Biochemist: Our target is a DNA gyrase inhibitor from Bacillales: MKIKIENLPNYHIAYVRQVGPYGPQNAQTMGKLKNWAKDNNLLHEKAIILGIAQDHPDTTPPEKCRYDACLVISNNYEIDEAVSKSELPGGKYAIYKVKHTAEDIQQAWDEIFTELLNSGYQIDDRSIFERYSIELVEQDYCEICVPVK

The starting design is a 79-residue minibinder: LREEIREIARRYAGSPNGLLRLLRAFFAFFRERGEYVSEEDFRFVLREARRFGYRFPDTSPRALLRLFLGREALSRYSR

The two are predicted to dock like this:
């Protein structure tokens, strides 16, 4: 399986943060974000949703782990108190398209490690995230996005 | 504890996907003990892996740790 390289713009994001153990609650957090986006008429056909785990579970107590469910928004969008606003730096990303199943996603993370080891790209110390577009999700795919330089 | 970590680092030297297999075993070792990995322990296993000649991606220890984060934290639960 080959990685594809994309240059991404800076993403402006509205996000809901979960603090606590990663797991089934991640889906609840994503549901909160999606409900907010729906209530604000932001779940259109070109909407981009991201999932970002901020803390490694083997180095961070579960009660301190942070998961961010994110919607890409315009830079001028005025959020309310239900969400927070931030940016993800743009630039070069290695993009890995994967079937949206637990088994395929877990295996894809292992394959990405090997692919990047062999690629010669330098892995950058920026956020790694899962990206969900409507088109890909309708085909049962998502993307793993690894910053490179 | 360092002797156990060193033994794990020795185990996969020369293997296909050696560093991946090493780091999986390293995190599993701490997980089975109910312990969190300190930054010192993580840097130690990486130093031992370099000494045993493992292939490394061109990255910092922090960036490498982030790459392993996704496997443990991001799965279908992120939907």

Where does it sit?

Structural biologist: Its fourth helix lies across the target's W109 and F113, between the target loops carrying D58 and D125. All structures and binding effects here come from computational prediction, not laboratory measurement.

Biochemist: Binder L69, in helix 4, touches target A53, D55 and H56. Does L69Q make the association less stable?

Structural biologist: No, predicted stability rises, making this the running best. Glutamine hydrogen-bonds to the backbone of target A53, Q54 and H56, probably satisfying polar groups that leucine cannot.

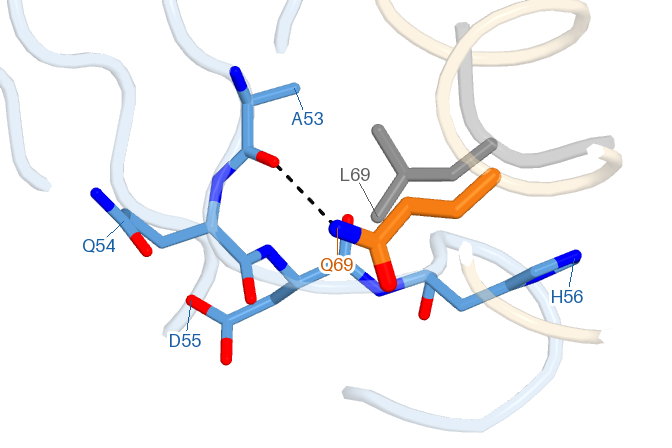
L69Q beside target A53 through H56, with the old side chain gray, the new orange and target residues blue. In every panel, a dashed line is a polar contact in that particular model; a bond that most other predictions lack is treated as absent in the text.

Biochemist: Binder G70 grazes target W109, and Y77, in the tail, contacts target Y22, G23, P24 and N26. Should I prioritize G70A with Y77L?

Structural biologist: Yes, predicted binding rises, and both carry forward. Alanine meets target W109 and I128, and leucine Y22, N26 and Y67. Alanine may fill a gap and steady helix 4, though either replacement could be responsible.

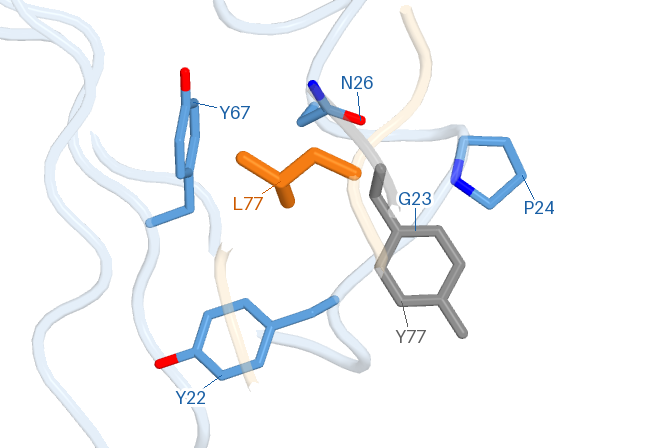
Y77L with target Y22, N26 and Y67.

Biochemist: Binder T59, early in helix 4, hydrogen-bonds to target I123's backbone. Claim: T59K beats the running best. Agree or disagree?

Structural biologist: Disagree; it is predicted to bind worse. Lysine reaches target L117 and the backbone of S119 and Y121 instead, its length perhaps shifting the binder.

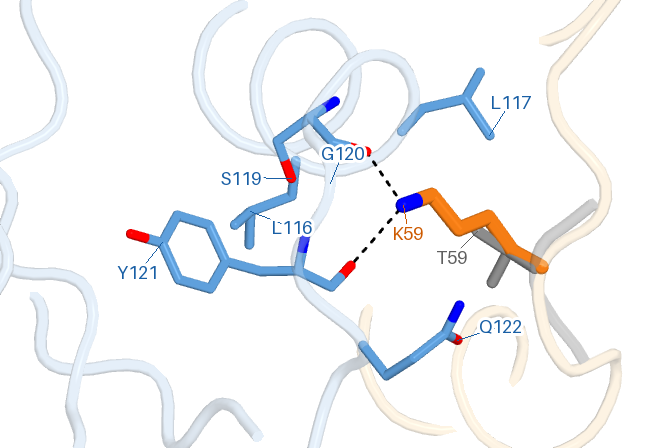
T59K near target L117, S119 and Y121, with the old binder overlaid on the new pose.

Biochemist: Binder R24, in helix 2, forms a salt bridge with target D110, and binder L65 touches target H56. Does R24E with L65F give a stronger partner?

Structural biologist: Yes, a stronger one in the model, and our new running best. Phenylalanine spans target H56 and T59, possibly outweighing glutamate's unfavorable approach to D110.

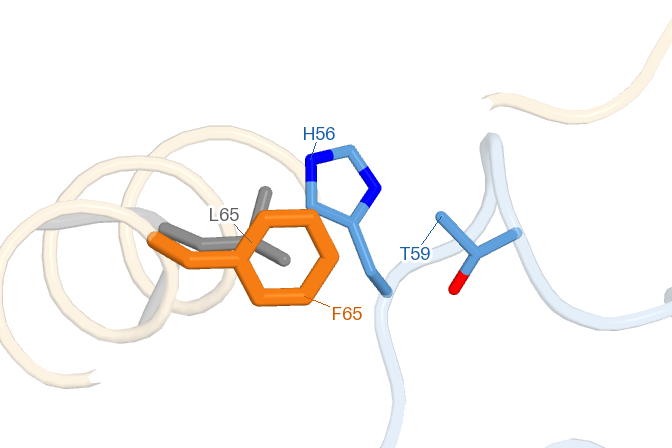
L65F with target H56 and T59.

Biochemist: Binder D58 grazes target Q122. The binder's terminal R79 contacts target H100, T101, A102 and I105 and pairs with E130. How would D58I with R79I change the interaction?

Structural biologist: It is predicted to weaken greatly. Binder I58 makes a backbone hydrogen bond to target Q122, while I79 touches only target Y132. Losing arginine's polar network is the likelier cause.

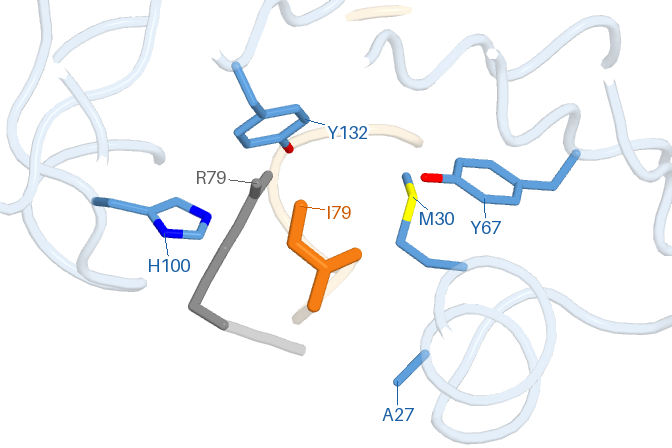
R79I near target H100 and Y132, with the old binder overlaid on the new pose.

Biochemist: Binder L20 touches target D110 and F113; binder E72 rests against target H56 and P57, near D58. Does L20M with E72H destabilize the association?

Structural biologist: Yes, computed stability drops sharply. Methionine keeps leucine's partners, while histidine hydrogen-bonds to target D58 but leaves H56 and P57. That packing may matter more than relieving charge repulsion.

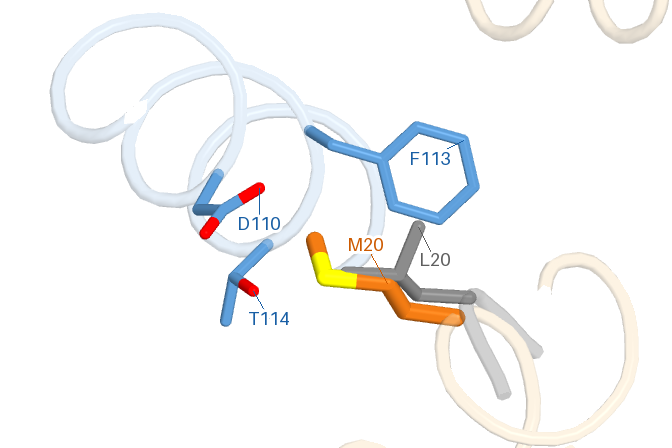
L20M with target D110, F113 and T114.

Biochemist: Binder L77 touches target Y22, N26 and Y67, and R79 holds target H100 and E130. Should I prioritize L77A with R79L?

Structural biologist: No, predicted binding falls steeply. Alanine loses target Y22, and leucine merely brushes A27, so the tail probably loses its anchorage.

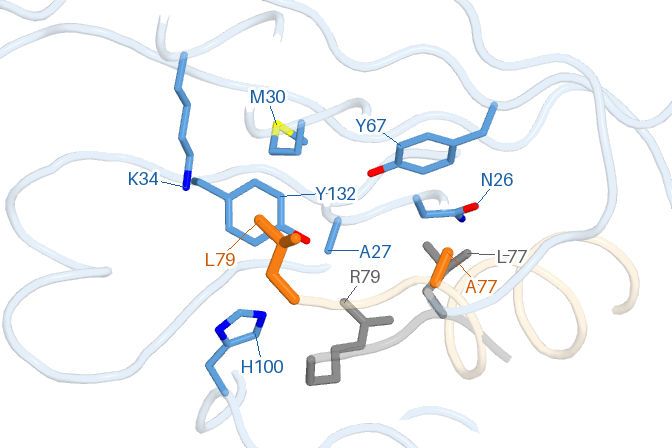
L77A and R79L near target N26, A27, Y67 and H100.

Biochemist: Binder R62 pairs with target D125, and Q69 bonds to the target backbone. Claim: R62P with Q69P is a better binder. Agree?

Structural biologist: Disagree; modelled binding is far worse. The salt bridge and those hydrogen bonds vanish, and two prolines probably distort helix 4.

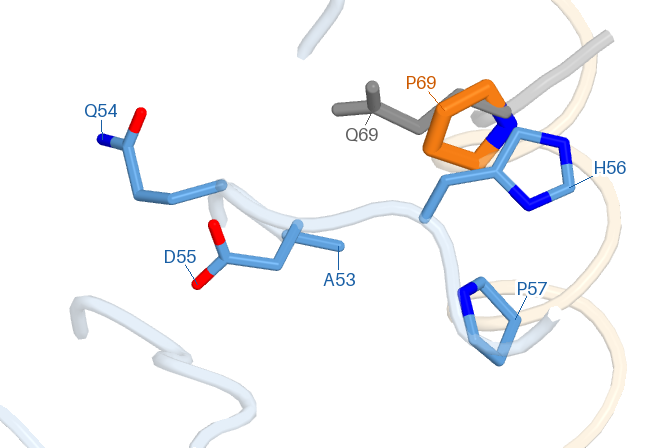
Q69P beside target A53 through P57.

Biochemist: Binder F68, in helix 4, leans on target F113. Does F68L give a stronger partner?

Structural biologist: Yes, by prediction, so it carries forward. Leucine only skims target H56, while binder P57 gains target F113. These contacts don't clearly explain the improvement.

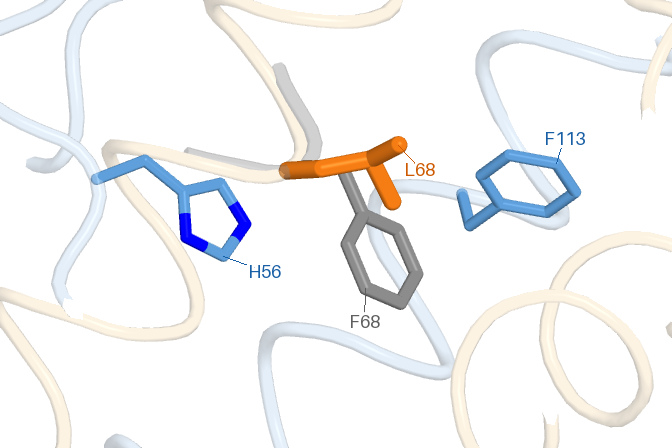
F68L with target H56 and F113.

Biochemist: Binder L20 touches target D110 and F113, loop residue Y36 touches target T59, T60 and P61, and F65 touches target H56 and T59. How would L20Q, Y36E and F65L together change the interaction?

Structural biologist: They are expected to weaken it greatly. Glutamine adds hydrogen bonds to target T114 and D110's backbone, but glutamate keeps only T59 and leucine hardly reaches H56. Lost aromatic packing is a plausible cause.

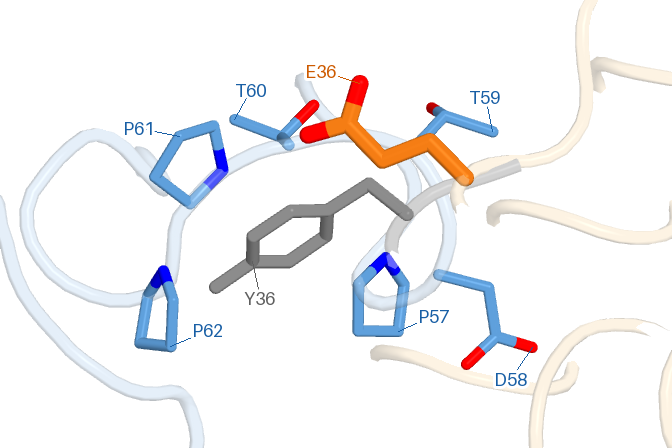
Y36E beside target T59, T60 and P61.

Biochemist: Binder E32, in helix 2, has no steady contact, while Y36 lies on target T59 through P61. Does E32R with Y36M make the association less stable?

Structural biologist: Yes, predicted stability falls. Arginine finds no lasting partner, and methionine loses target P61. Either replacement could be at fault.

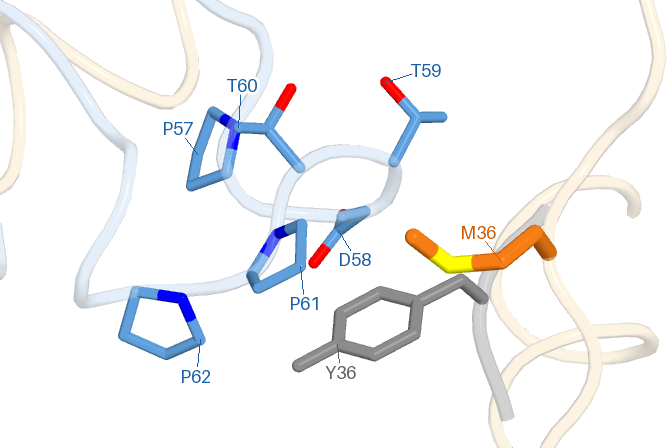
Y36M beside target T59, T60 and P61.

Biochemist: Binder D58, starting helix 4, now touches target Q122 and bonds backbone to backbone with I123. Should I prioritize D58Y?

Structural biologist: No particular reason; predicted binding is about unchanged, so aspartate stays. Tyrosine adds target Y121 and keeps the backbone bond, which presumably depends little on the side chain.

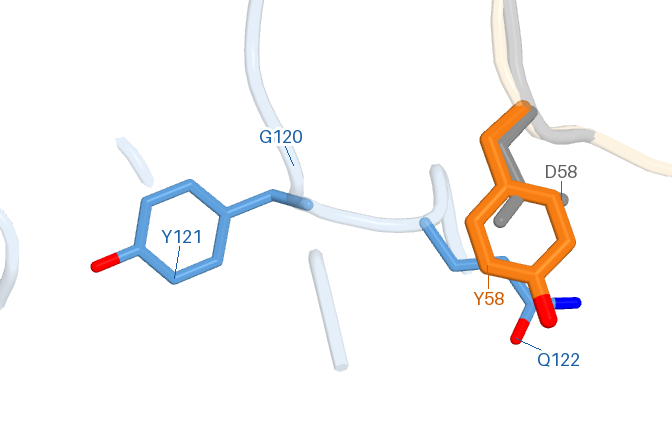
D58Y with target G120, Y121 and Q122.

Biochemist: Binder Y36 still covers target T59 through P61; binder F42, in helix 3, and P61, in helix 4, lack steady contacts. Claim: a candidate with Y36M, F42Y and P61A binds better. Agree?

Structural biologist: Agree, it is predicted to, and becomes the running best. Methionine touches target D58, T59 and T60; the other two remain off the interface. Removing proline might help the helix, but no candidate isolates that, and Y36M also appeared in a losing pair.

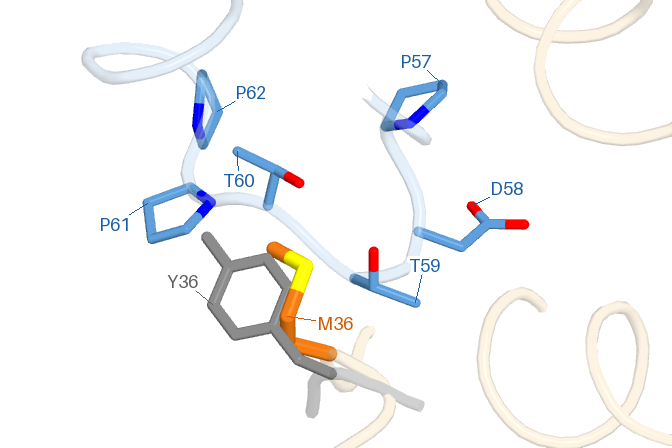
Y36M beside target D58, T59 and T60.

Biochemist: Binder R76 touches target Y22 and P57 and pairs with D58; binder L77 touches target Y22, N26 and Y67. Does R76Y with L77I give a stronger partner?

Structural biologist: No, a much weaker one in the model. Both keep their packing partners, but the salt bridge disappears. That loss may explain it, though isoleucine's branching could contribute.

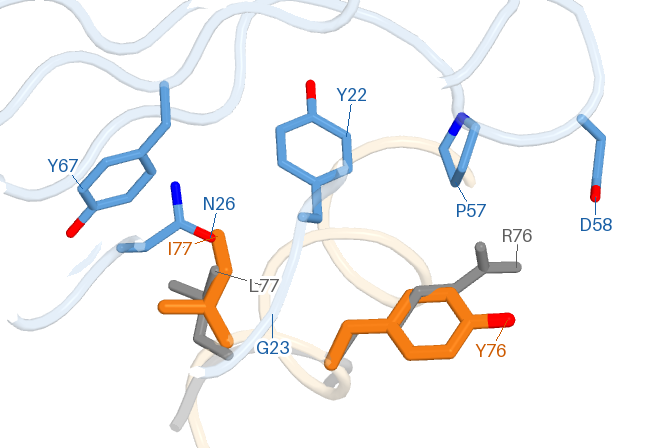
R76Y and L77I with target Y22, N26, P57, D58 and Y67.

Biochemist: Binder Q69 bonds to the backbone of target A53 and Q54, and L74 touches target A53 and E130. How would Q69E with L74A change the interaction?

Structural biologist: It would weaken it greatly, by prediction. Glutamate bonds to target H56's backbone instead, and alanine trades leucine's partners for W109. Glutamate cannot donate hydrogen bonds as glutamine does, and alanine may leave a cavity.

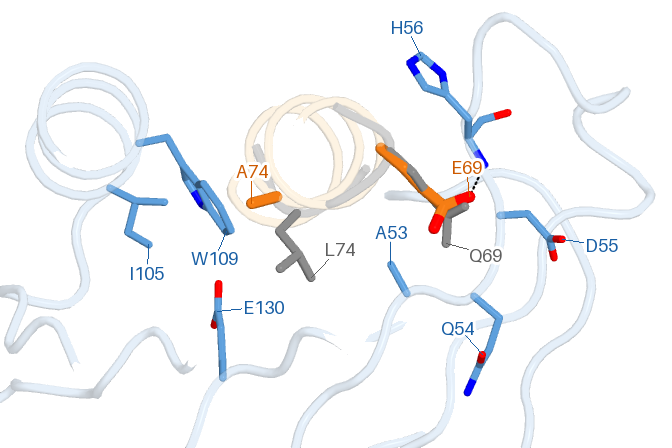
Q69E and L74A with target A53, Q54, H56, W109 and E130.

Biochemist: Binder R31, in helix 2, forms a salt bridge with target D58. Does R31I destabilize the association?

Structural biologist: Yes, computed stability falls sharply. Isoleucine touches that aspartate but cannot balance its charge. As a lone replacement, this points strongly to the salt bridge.

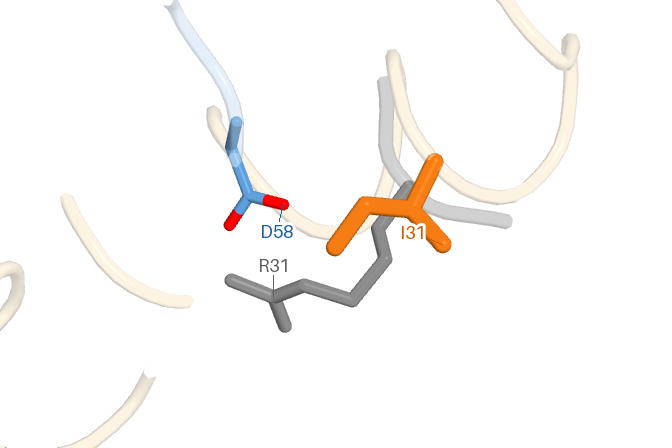
R31I with target D58.

Biochemist: Binder S78, in the tail, makes a backbone hydrogen bond to target N26. Should I prioritize S78P?

Structural biologist: No particular reason; expected binding is similar, so serine stays. Proline settles against target G23 and P24, perhaps offsetting the lost bond.

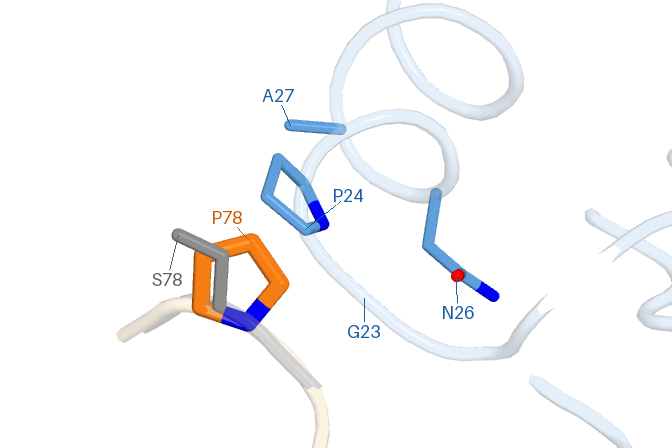
S78P with target G23, P24 and N26.

Biochemist: Binder A63, in helix 4, sits against target I123, D124 and D125. Claim: A63S beats the running best. Agree?

Structural biologist: Disagree; predicted binding is worse. Serine bonds to target I123's backbone but loses D124 and D125, suggesting this snug spot suits a methyl group better.

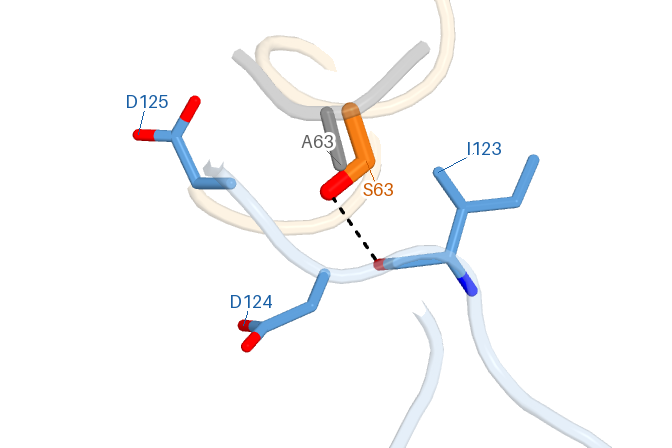
A63S with target I123, D124 and D125.

Biochemist: Which candidate is best overall?

Structural biologist: The one combining R24E, Y36M, F42Y, P61A, L65F, F68L, L69Q, G70A and Y77L. It is predicted to bind far better than the start, with a confidently modelled interface: LREEIREIARRYAGSPNGLLRLLEAFFAFFRERGEMVSEEDYRFVLREARRFGYRFPDTSARALFRLLQAREALSRLSR

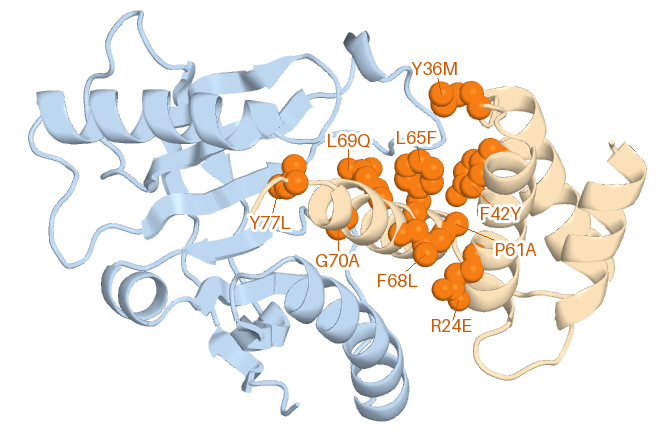
The final complex, with the target pale blue, the binder pale orange and side chains that differ from the start as orange spheres.

Biochemist: So what does this target want from a binder?

Structural biologist: The predictions favor a helix with nonpolar side chains, binder L67, L68 and A70, against the target's W109, F113 and I128 patch, plus glutamine at binder position 69 to bond with the target backbone. They favor arginines facing the surrounding acids: most clearly binder R31 at target D58 and, judging from combined replacements, R76 at that same aspartate, R79 at target E130 and perhaps R62 at target D125.

Elsewhere on the binder, they favor alanine at 63 and, less certainly, phenylalanine at 65 and leucines at 74 and 77. They argue against uncharged substitutes for those arginines, lysine at 59, prolines within helix 4, and giving up close packing merely to add a hydrogen bond.